Target: a bacterial protein kinase domain-containing protein.

Target sequence: MDVGGEEHWPRDCGRFELLSRLGRGGMAEVFLARVKEGPRAGERVALKRVRPERAHDDEAHEQLLHEAELARCLRHPHIVGFVEYGELRDGGYLALELVEGPDLGRVLAQCRKRRIELPIDISVLIVRQVLEALAHAHQATSTTGRPLGVVHCDVSPHNVLLSRTGEVKLADFGVARSRAGMTLDARRLGKQHYRSPELLAGEVSVAVDLWATAVLLYELLSLESPFPSGPGEEVESAIRGARVKPVRLHVPEVSDALALVLDRALAPHPAQRFGSAEQFARALSSLTDDRVATPLAVAAVVRGLMGPGA

Starting minibinder sequence: MSEELRRALEELERQVVNYKALREEYREKIKNTSDPRKIKLYSVQVIISDNAIELLFEMMEEAIIEDLRRQ

The predicted pose of the binder on its target:
Amino acid sequence: MDVGGEEHWPRDCGRFELLSRLGRGGMAEVFLARVKEGPRAGERVALKRVRPERAHDDEAHEQLLHEAELARCLRHPHIVGFVEYGELRDGGYLALELVEGPDLGRVLAQCRKRRIELPIDISVLIVRQVLEALAHAHQATSTTGRPLGVVHCDVSPHNVLLSRTGEVKLADFGVARSRAGMTLDARRLGKQHYRSPELLAGEVSVAVDLWATAVLLYELLSLESPFPSGPGEEVESAIRGARVKPVRLHVPEVSDALALVLDRALAPHPAQRFGSAEQFARALSSLTDDRVATPLAVAAVVRGLMGPGA
Amino acid sequence: MSEELRRALEELERQVVNYKALREEYREKIKNTSDPRKIKLYSVQVIISDNAIELLFEMMEEAIIEDLRRQ
């Protein structure tokens, strides 16, 4: 088994056997792993560790621990589940529920490649379930019942996972803000096209997540950003000015009612938007055909875009 | 056949009937329009309904196999 200095699989990692790499981010990498022994032997998990290049970066290790602490408290059908946190000689690890399927970033890329759009009702269902996850997170309490004040701060397509069985799961609370503290400067949070006007000004509240979710819905419906592509200053200026292209310019089939929900969710001032994830989700729930908007339909989308191996 | 299996199969069969009806509804919508954009949108829904039906049959097969293993 000669890989010329490349990765070898499987590899031992404490209680786990690493089988492959699922991805790498700025601070961490994620592996497909299997539990080696005990009552859960043979179960597969997503195992997250600080990247080797960041091994001496205290902030990266603090983010991983922060994510683990939040994941333990955030048990919800639409949030990637906590399995275990542990410490090894060379750093901590966070084992999470394995979601077998693509993230929405990959789904959107396939839709663009094939020049197809998801049915509107399915896009709305996905967003409703993200809003249910956010509602749970925003109201989360500690083990002693104190409000944690969680704000995700990084809602984007890459952090929404779709399983082959039609599950929608919000992931990656690594930069989330809570009462226990903020991990990063608020002005550095979020993906550029998903940042709200007030987040650009350094203000963090649940409204930041609701704005990002509205941008996500816009992108799912149209395959377009509501804001221009270009230099970061141009994008930020469009966001501050609330210069949103009406979604119906891209998708005439979007109803007036759905367009109005989006307009409200993308209002420039947080007080003009929905007051909670629950309120936003309720506004969407009356706008979908429940025969179309089902978890099985989500599974059917994953099957159609990603094939049997997704 | 266990009672748990029978109830599961009845639910899955009801969903198959529902998706077949939905698929036919959208096939009729395609027949009743000449708008290329609507034809494309409705065709995606027909494909999704087909995939859902295939998934349901796979789920029925898996349920039967699992019940046999328990016996």

All structures and effects on binding described here come from computational prediction, not from laboratory measurement.

## Round 1: Glu25Trp

The binder is altered by Glu25Trp, and its predicted grip on the target loosens sharply. Glu25, on the binder's first helix, forms a salt bridge with the target's Arg291. Tryptophan removes the negative charge and puts a bulky ring in its place, and both changes may contribute. The variant cannot be placed reliably on the target, so its new contacts are unknown. The starting design remains the running best.

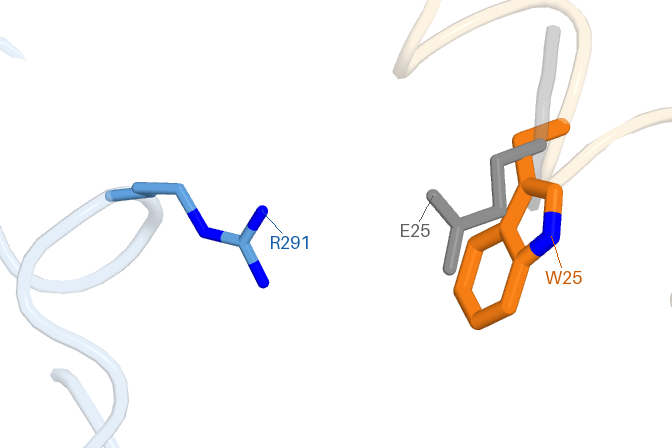
Glu25Trp beside target Arg291, with the old side chain in gray, the new one in orange and the target residue in blue. Throughout, dashed lines are the polar contacts of just the one model drawn; the discussion ignores those that don't recur across predictions.

## Round 2: Met59Arg

Here Met59Arg raises predicted binding. Met59, on the binder's second helix, only grazes the target's Leu296, and arginine makes similarly light contact with target Thr165, Leu296 and Ala299. Elsewhere, binder Gln45 shifts from target Val292 to Pro119, and binder Leu22 loses contact with target Arg291.

These contacts do not clearly explain the gain, though a long polar side chain may suit the rim of the interface better than methionine. Met59Arg is carried forward into the running best.

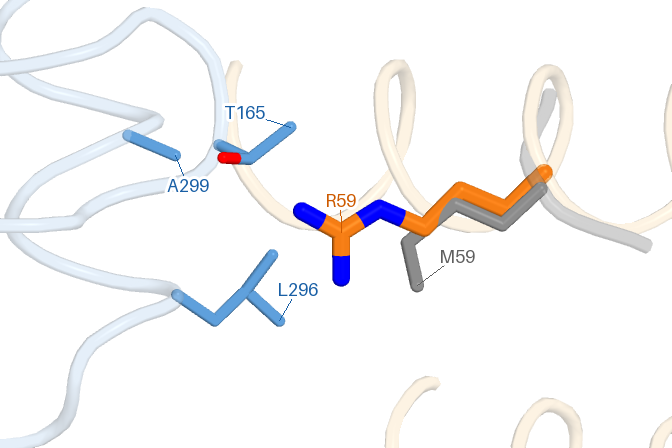
Met59Arg with target Thr165, Leu296 and Ala299.

## Round 3: Asn51Leu

The predicted outcome of Asn51Leu is better engagement of the target. Asn51, on the binder's second helix, hydrogen-bonds to the backbone of target Ala300 and rests against both that residue and Arg303. Leucine keeps only the packing against Ala300. Binder Leu22 and Gln45 regain their contacts with target Arg291 and Val292 respectively, while binder Asp35 comes near the like-charged target Glu253.

An amide pays a price for shedding water, so covering the alanine with a nonpolar side chain is plausibly worth more than the hydrogen bond. The running best now carries Asn51Leu/Met59Arg.

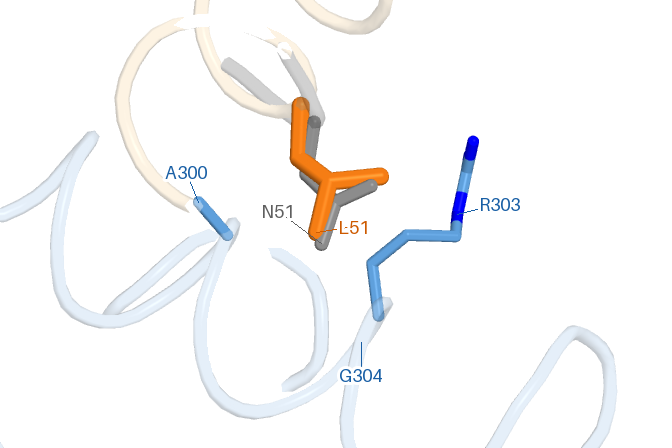
Asn51Leu with target Ala300, Arg303 and Gly304.

## Round 4: Glu25Ala

Glu25Ala is expected to leave the binder less able to bind the target. Alanine cannot replace the salt bridge to target Arg291 and finds no lasting contact of its own. Binder Leu22 also parts from Arg291, and binder Gln45 from target Val292. Because alanine adds no bulk, the loss suggests that the glutamate itself is useful, perhaps also by holding the arginine where Leu22 can lean on it. The mutation is dropped.

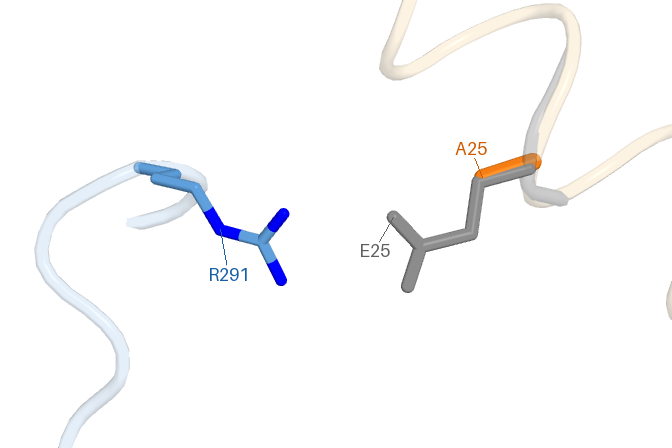
Glu25Ala next to target Arg291.

## Round 5: Ile48Ser

For complex formation, the computed consequence of Ile48Ser is a large loss. Ile48, on the binder's second helix, sits in a hydrophobic patch formed by target Pro119, Ile122, Ala297 and Val301. With serine, no dependable binding arrangement emerges. A small polar side chain probably leaves this patch uncovered and offers a hydroxyl where nonpolar surface is needed. The running best keeps Ile48.

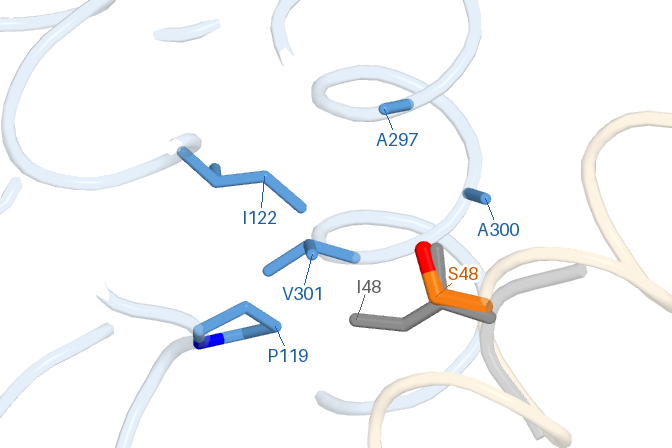
Ile48Ser among target Pro119, Ile122, Ala297, Ala300 and Val301.

## Round 6: Ala52Thr

With Ala52Thr, the modelled association with the target deteriorates badly. Ala52, on the binder's second helix, lies against target Leu296, and threonine touches Ala297 as well. The first helix's contacts rearrange: binder Tyr19 leaves Leu296, settles against target Thr294 and moves its hydrogen bond to that residue's backbone. Binder Gln15 gains a hydrogen bond to Thr294, and binder Leu22 loses target Arg291.

The likely reading is that a branched side chain crowds a tight space, and the added contacts do not repay the disturbance. Ala52 stays.

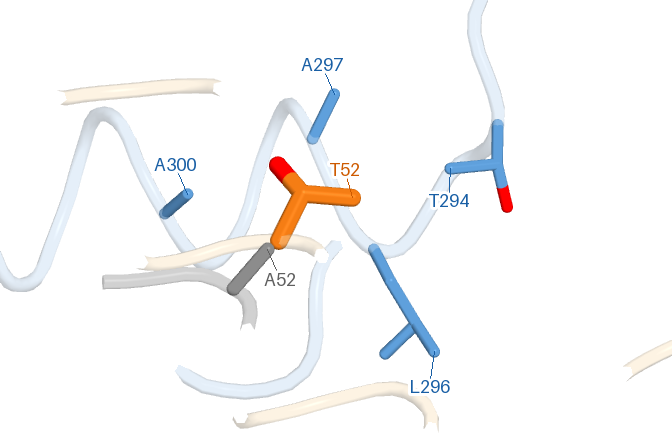
Ala52Thr with target Thr294, Leu296, Ala297 and Ala300.

## Round 7: Leu41Ala

Changing the binder by Leu41Ala weakens its predicted hold on the target. Leu41, early in the binder's second helix, rests against target Glu253, whereas alanine makes no consistent contact. Binder Arg37 gains a hydrogen bond to the backbone of target His250 and binder Asp35 moves away from Glu253, but binder Gln45 loses target Val292. Even a charged residue has carbon atoms to pack against, and leucine's reach appears to matter here. The running best is unchanged.

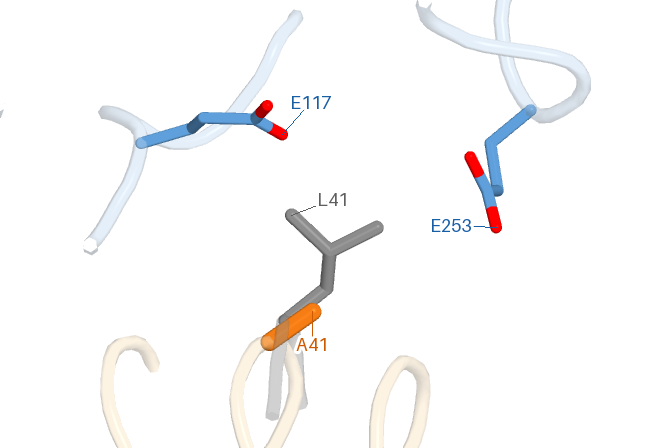
Leu41Ala with target Glu117 and Glu253.

## Round 8: Glu25Arg

Here Glu25Arg greatly lowers predicted binding. The salt bridge to target Arg291 gives way to a positive charge facing another positive charge. Binder Leu22 and Gln45 lose their packing on target Arg291 and Val292, and binder Arg59 loses a hydrogen bond that it makes to the backbone of target Thr165 in the running best. A new bond from binder Arg37 to the backbone of target His250 does not compensate.

The loss is larger than with alanine, which fits repulsion being added to a missing attraction. Glu25 is retained.

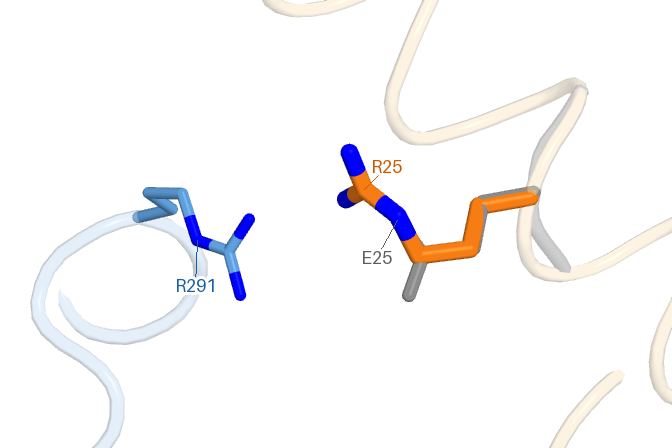
Glu25Arg next to target Arg291.

## Round 9: Ile48Val

Ile48Val results in essentially no change in predicted engagement. Of isoleucine's contacts with target Pro119, Ile122, Ala297 and Val301, the shorter valine keeps only Ala297. Set beside the serine result, this suggests that a branched, nonpolar side chain matters more here than touching every part of the patch. With no gain, the running best keeps isoleucine.

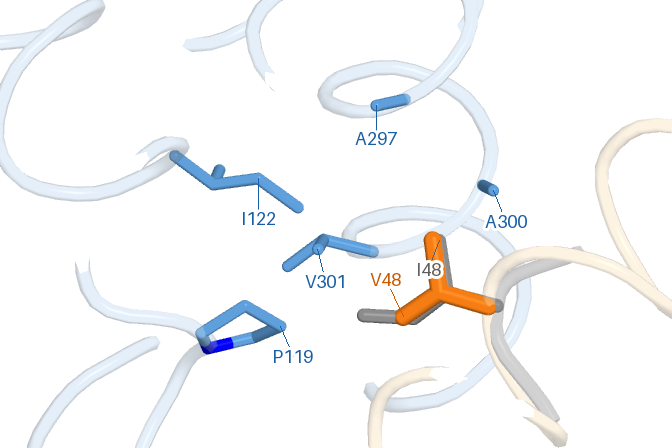
Ile48Val among target Pro119, Ile122, Ala297, Ala300 and Val301.

## Round 10: Tyr19Phe

The Tyr19Phe variant is expected to bind about as well as the running best. Tyr19, on the binder's first helix, hydrogen-bonds to target Thr294 and lies against Leu296. Phenylalanine lacks the hydroxyl and loses the bond but keeps the packing. The hydrogen bond therefore seems to add little, perhaps because water can satisfy the same groups. The mutation is not carried forward.

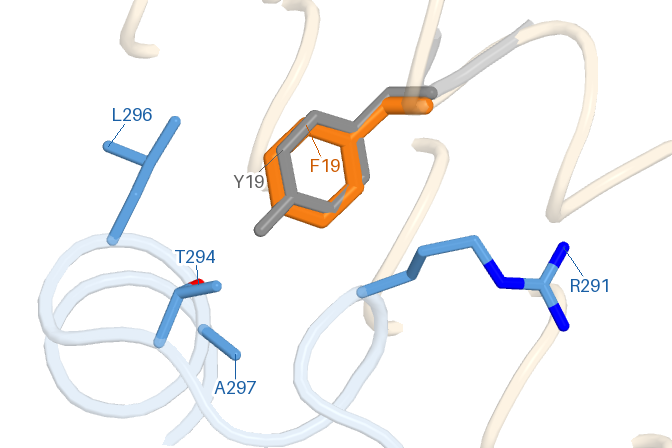
Tyr19Phe with target Arg291, Thr294, Leu296 and Ala297.

## Round 11: Leu55Lys

Leu55Lys brings a steep loss in computed complex formation. Leu55, on the binder's second helix, covers target Leu296, Ala299 and Ala300. The lysine variant has no trustworthy placement from which to read new contacts. Burying a charge against this nonpolar helix face is probably costly, and the target's nearby Arg303 may add repulsion. Leu55 stays.

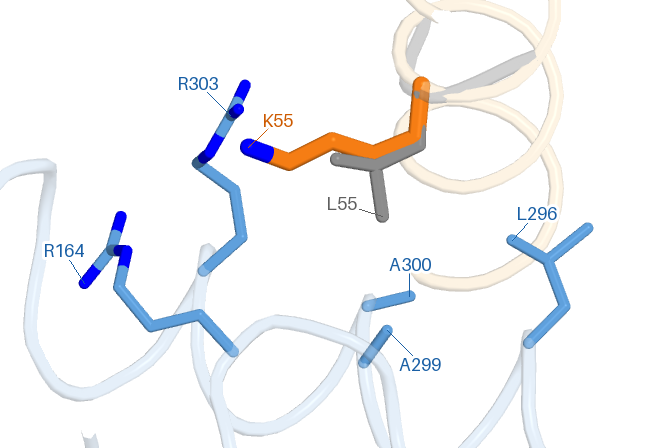
Leu55Lys, with the variant laid onto the earlier design's pose, near target Arg164, Leu296, Ala299, Ala300 and Arg303.

## Round 12: Asp35Ser

With Asp35Ser, the modelled association holds about steady. Asp35, in the loop between the binder's helices, lies close to the negatively charged target Glu253. Serine removes that pairing and makes no stable contact. The repulsion was presumably weak, as it can be when water screens charges on a loop. The running best keeps Asp35.

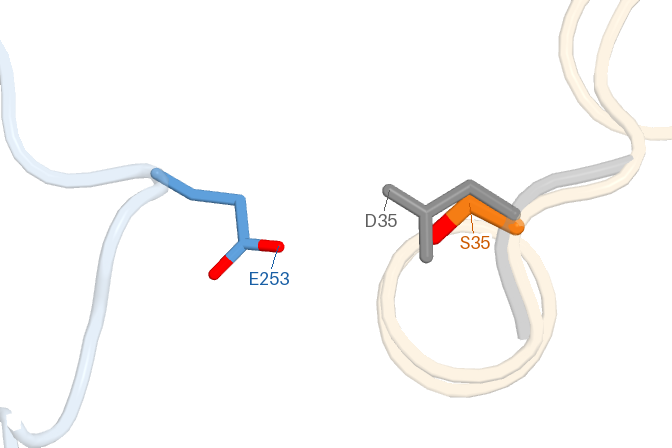
Asp35Ser near target Glu253.

## Round 13: Glu58Tyr

The binder takes on Glu58Tyr, and its predicted grip slackens. Glu58, on the binder's second helix, forms a salt bridge with target Arg303. An aromatic ring can in principle stack against arginine, but this tyrosine finds no steady partner. Binder Glu54 also pairs with Arg303, yet the charge at position 58 appears to make its own contribution. The mutation is set aside.

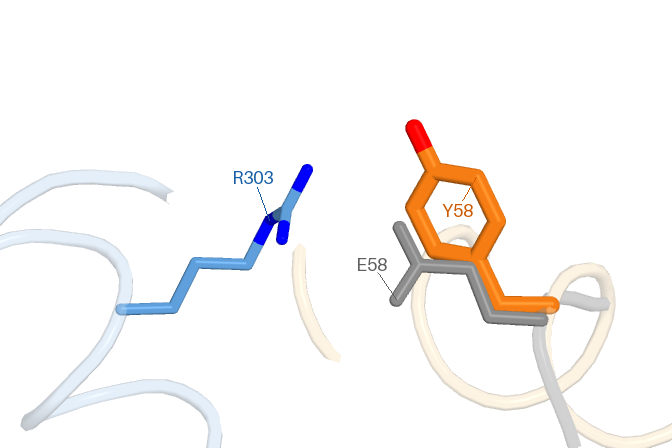
Glu58Tyr beside target Arg303.

## Round 14: Val44Lys

Here Val44Lys lowers predicted binding by a wide margin. Val44, on the binder's second helix, nestles against target Ile116 and Pro119. Lysine exchanges that packing for a salt bridge with target Glu117 and a hydrogen bond to its backbone. Binder Arg37 loses its own salt bridge to Glu117, and binder Asp35 moves away from target Glu253.

The new charge pair thus seems only to replace an existing one, while the hydrophobic contact is lost outright. Val44 is kept.

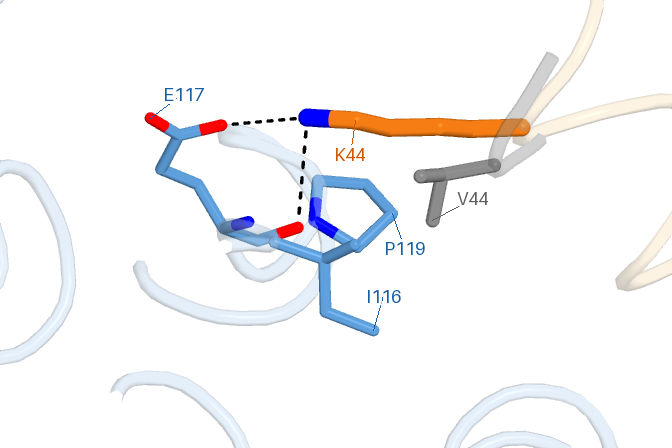
Val44Lys with target Ile116, Glu117 and Pro119.

## Round 15: Gln45Leu

The predicted outcome of Gln45Leu is much poorer engagement of the target. Gln45, on the binder's second helix, lies against target Val292. The variant docks in a different pose, with leucine against target Ala300 instead. Extra nonpolar surface may favor another arrangement, but because the binder as a whole moves, local contacts cannot settle the cause. The running best keeps Gln45.

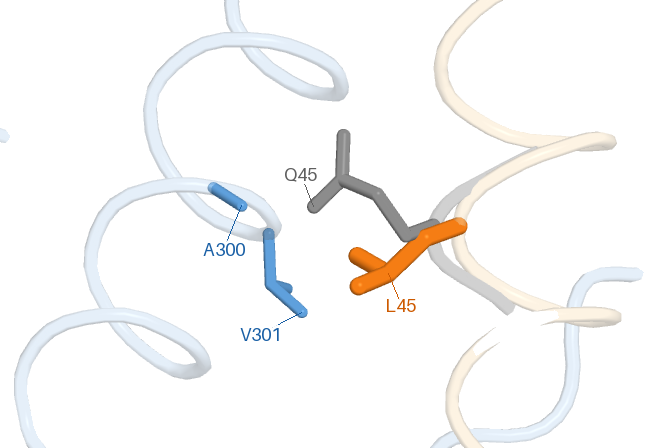
Gln45Leu, with the old binder laid onto the new pose, near target Ala300 and Val301.

## The best design and what the target favors

The best design overall is Asn51Leu/Met59Arg, which is predicted to bind far better than the starting design, with a confidently modelled interface.

Final sequence: MSEELRRALEELERQVVNYKALREEYREKIKNTSDPRKIKLYSVQVIISDLAIELLFERMEEAIIEDLRRQ

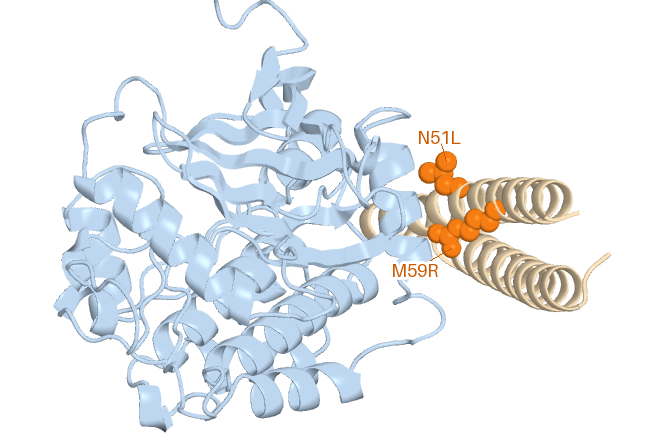
The whole final complex, with the target in pale blue, the binder in pale orange and the Asn51Leu/Met59Arg side chains as orange spheres.

The predictions favor a nonpolar stripe along the binder's second helix. Val44 meets target Ile116 and Pro119, isoleucine or valine at position 48 faces the patch around target Ala297, and leucines at 51 and 55 cover the target helix around Ala300. Position 52 does better with a small alanine against target Leu296, and position 41 with leucine's reach toward target Glu253. On the first helix, either tyrosine or phenylalanine serves at position 19.

Around this core, the predictions favor glutamates at binder positions 25 and 58, facing target Arg291 and Arg303, along with arginine at 59 near target Thr165 and glutamine at 45 against target Val292. They argue against lysine at 44 or 55, serine at 48, threonine's extra bulk at 52, leucine at 45, and removing or reversing the negative charges that meet the target's arginines. A new hydrogen bond or salt bridge is unlikely to help if it costs the existing hydrophobic packing.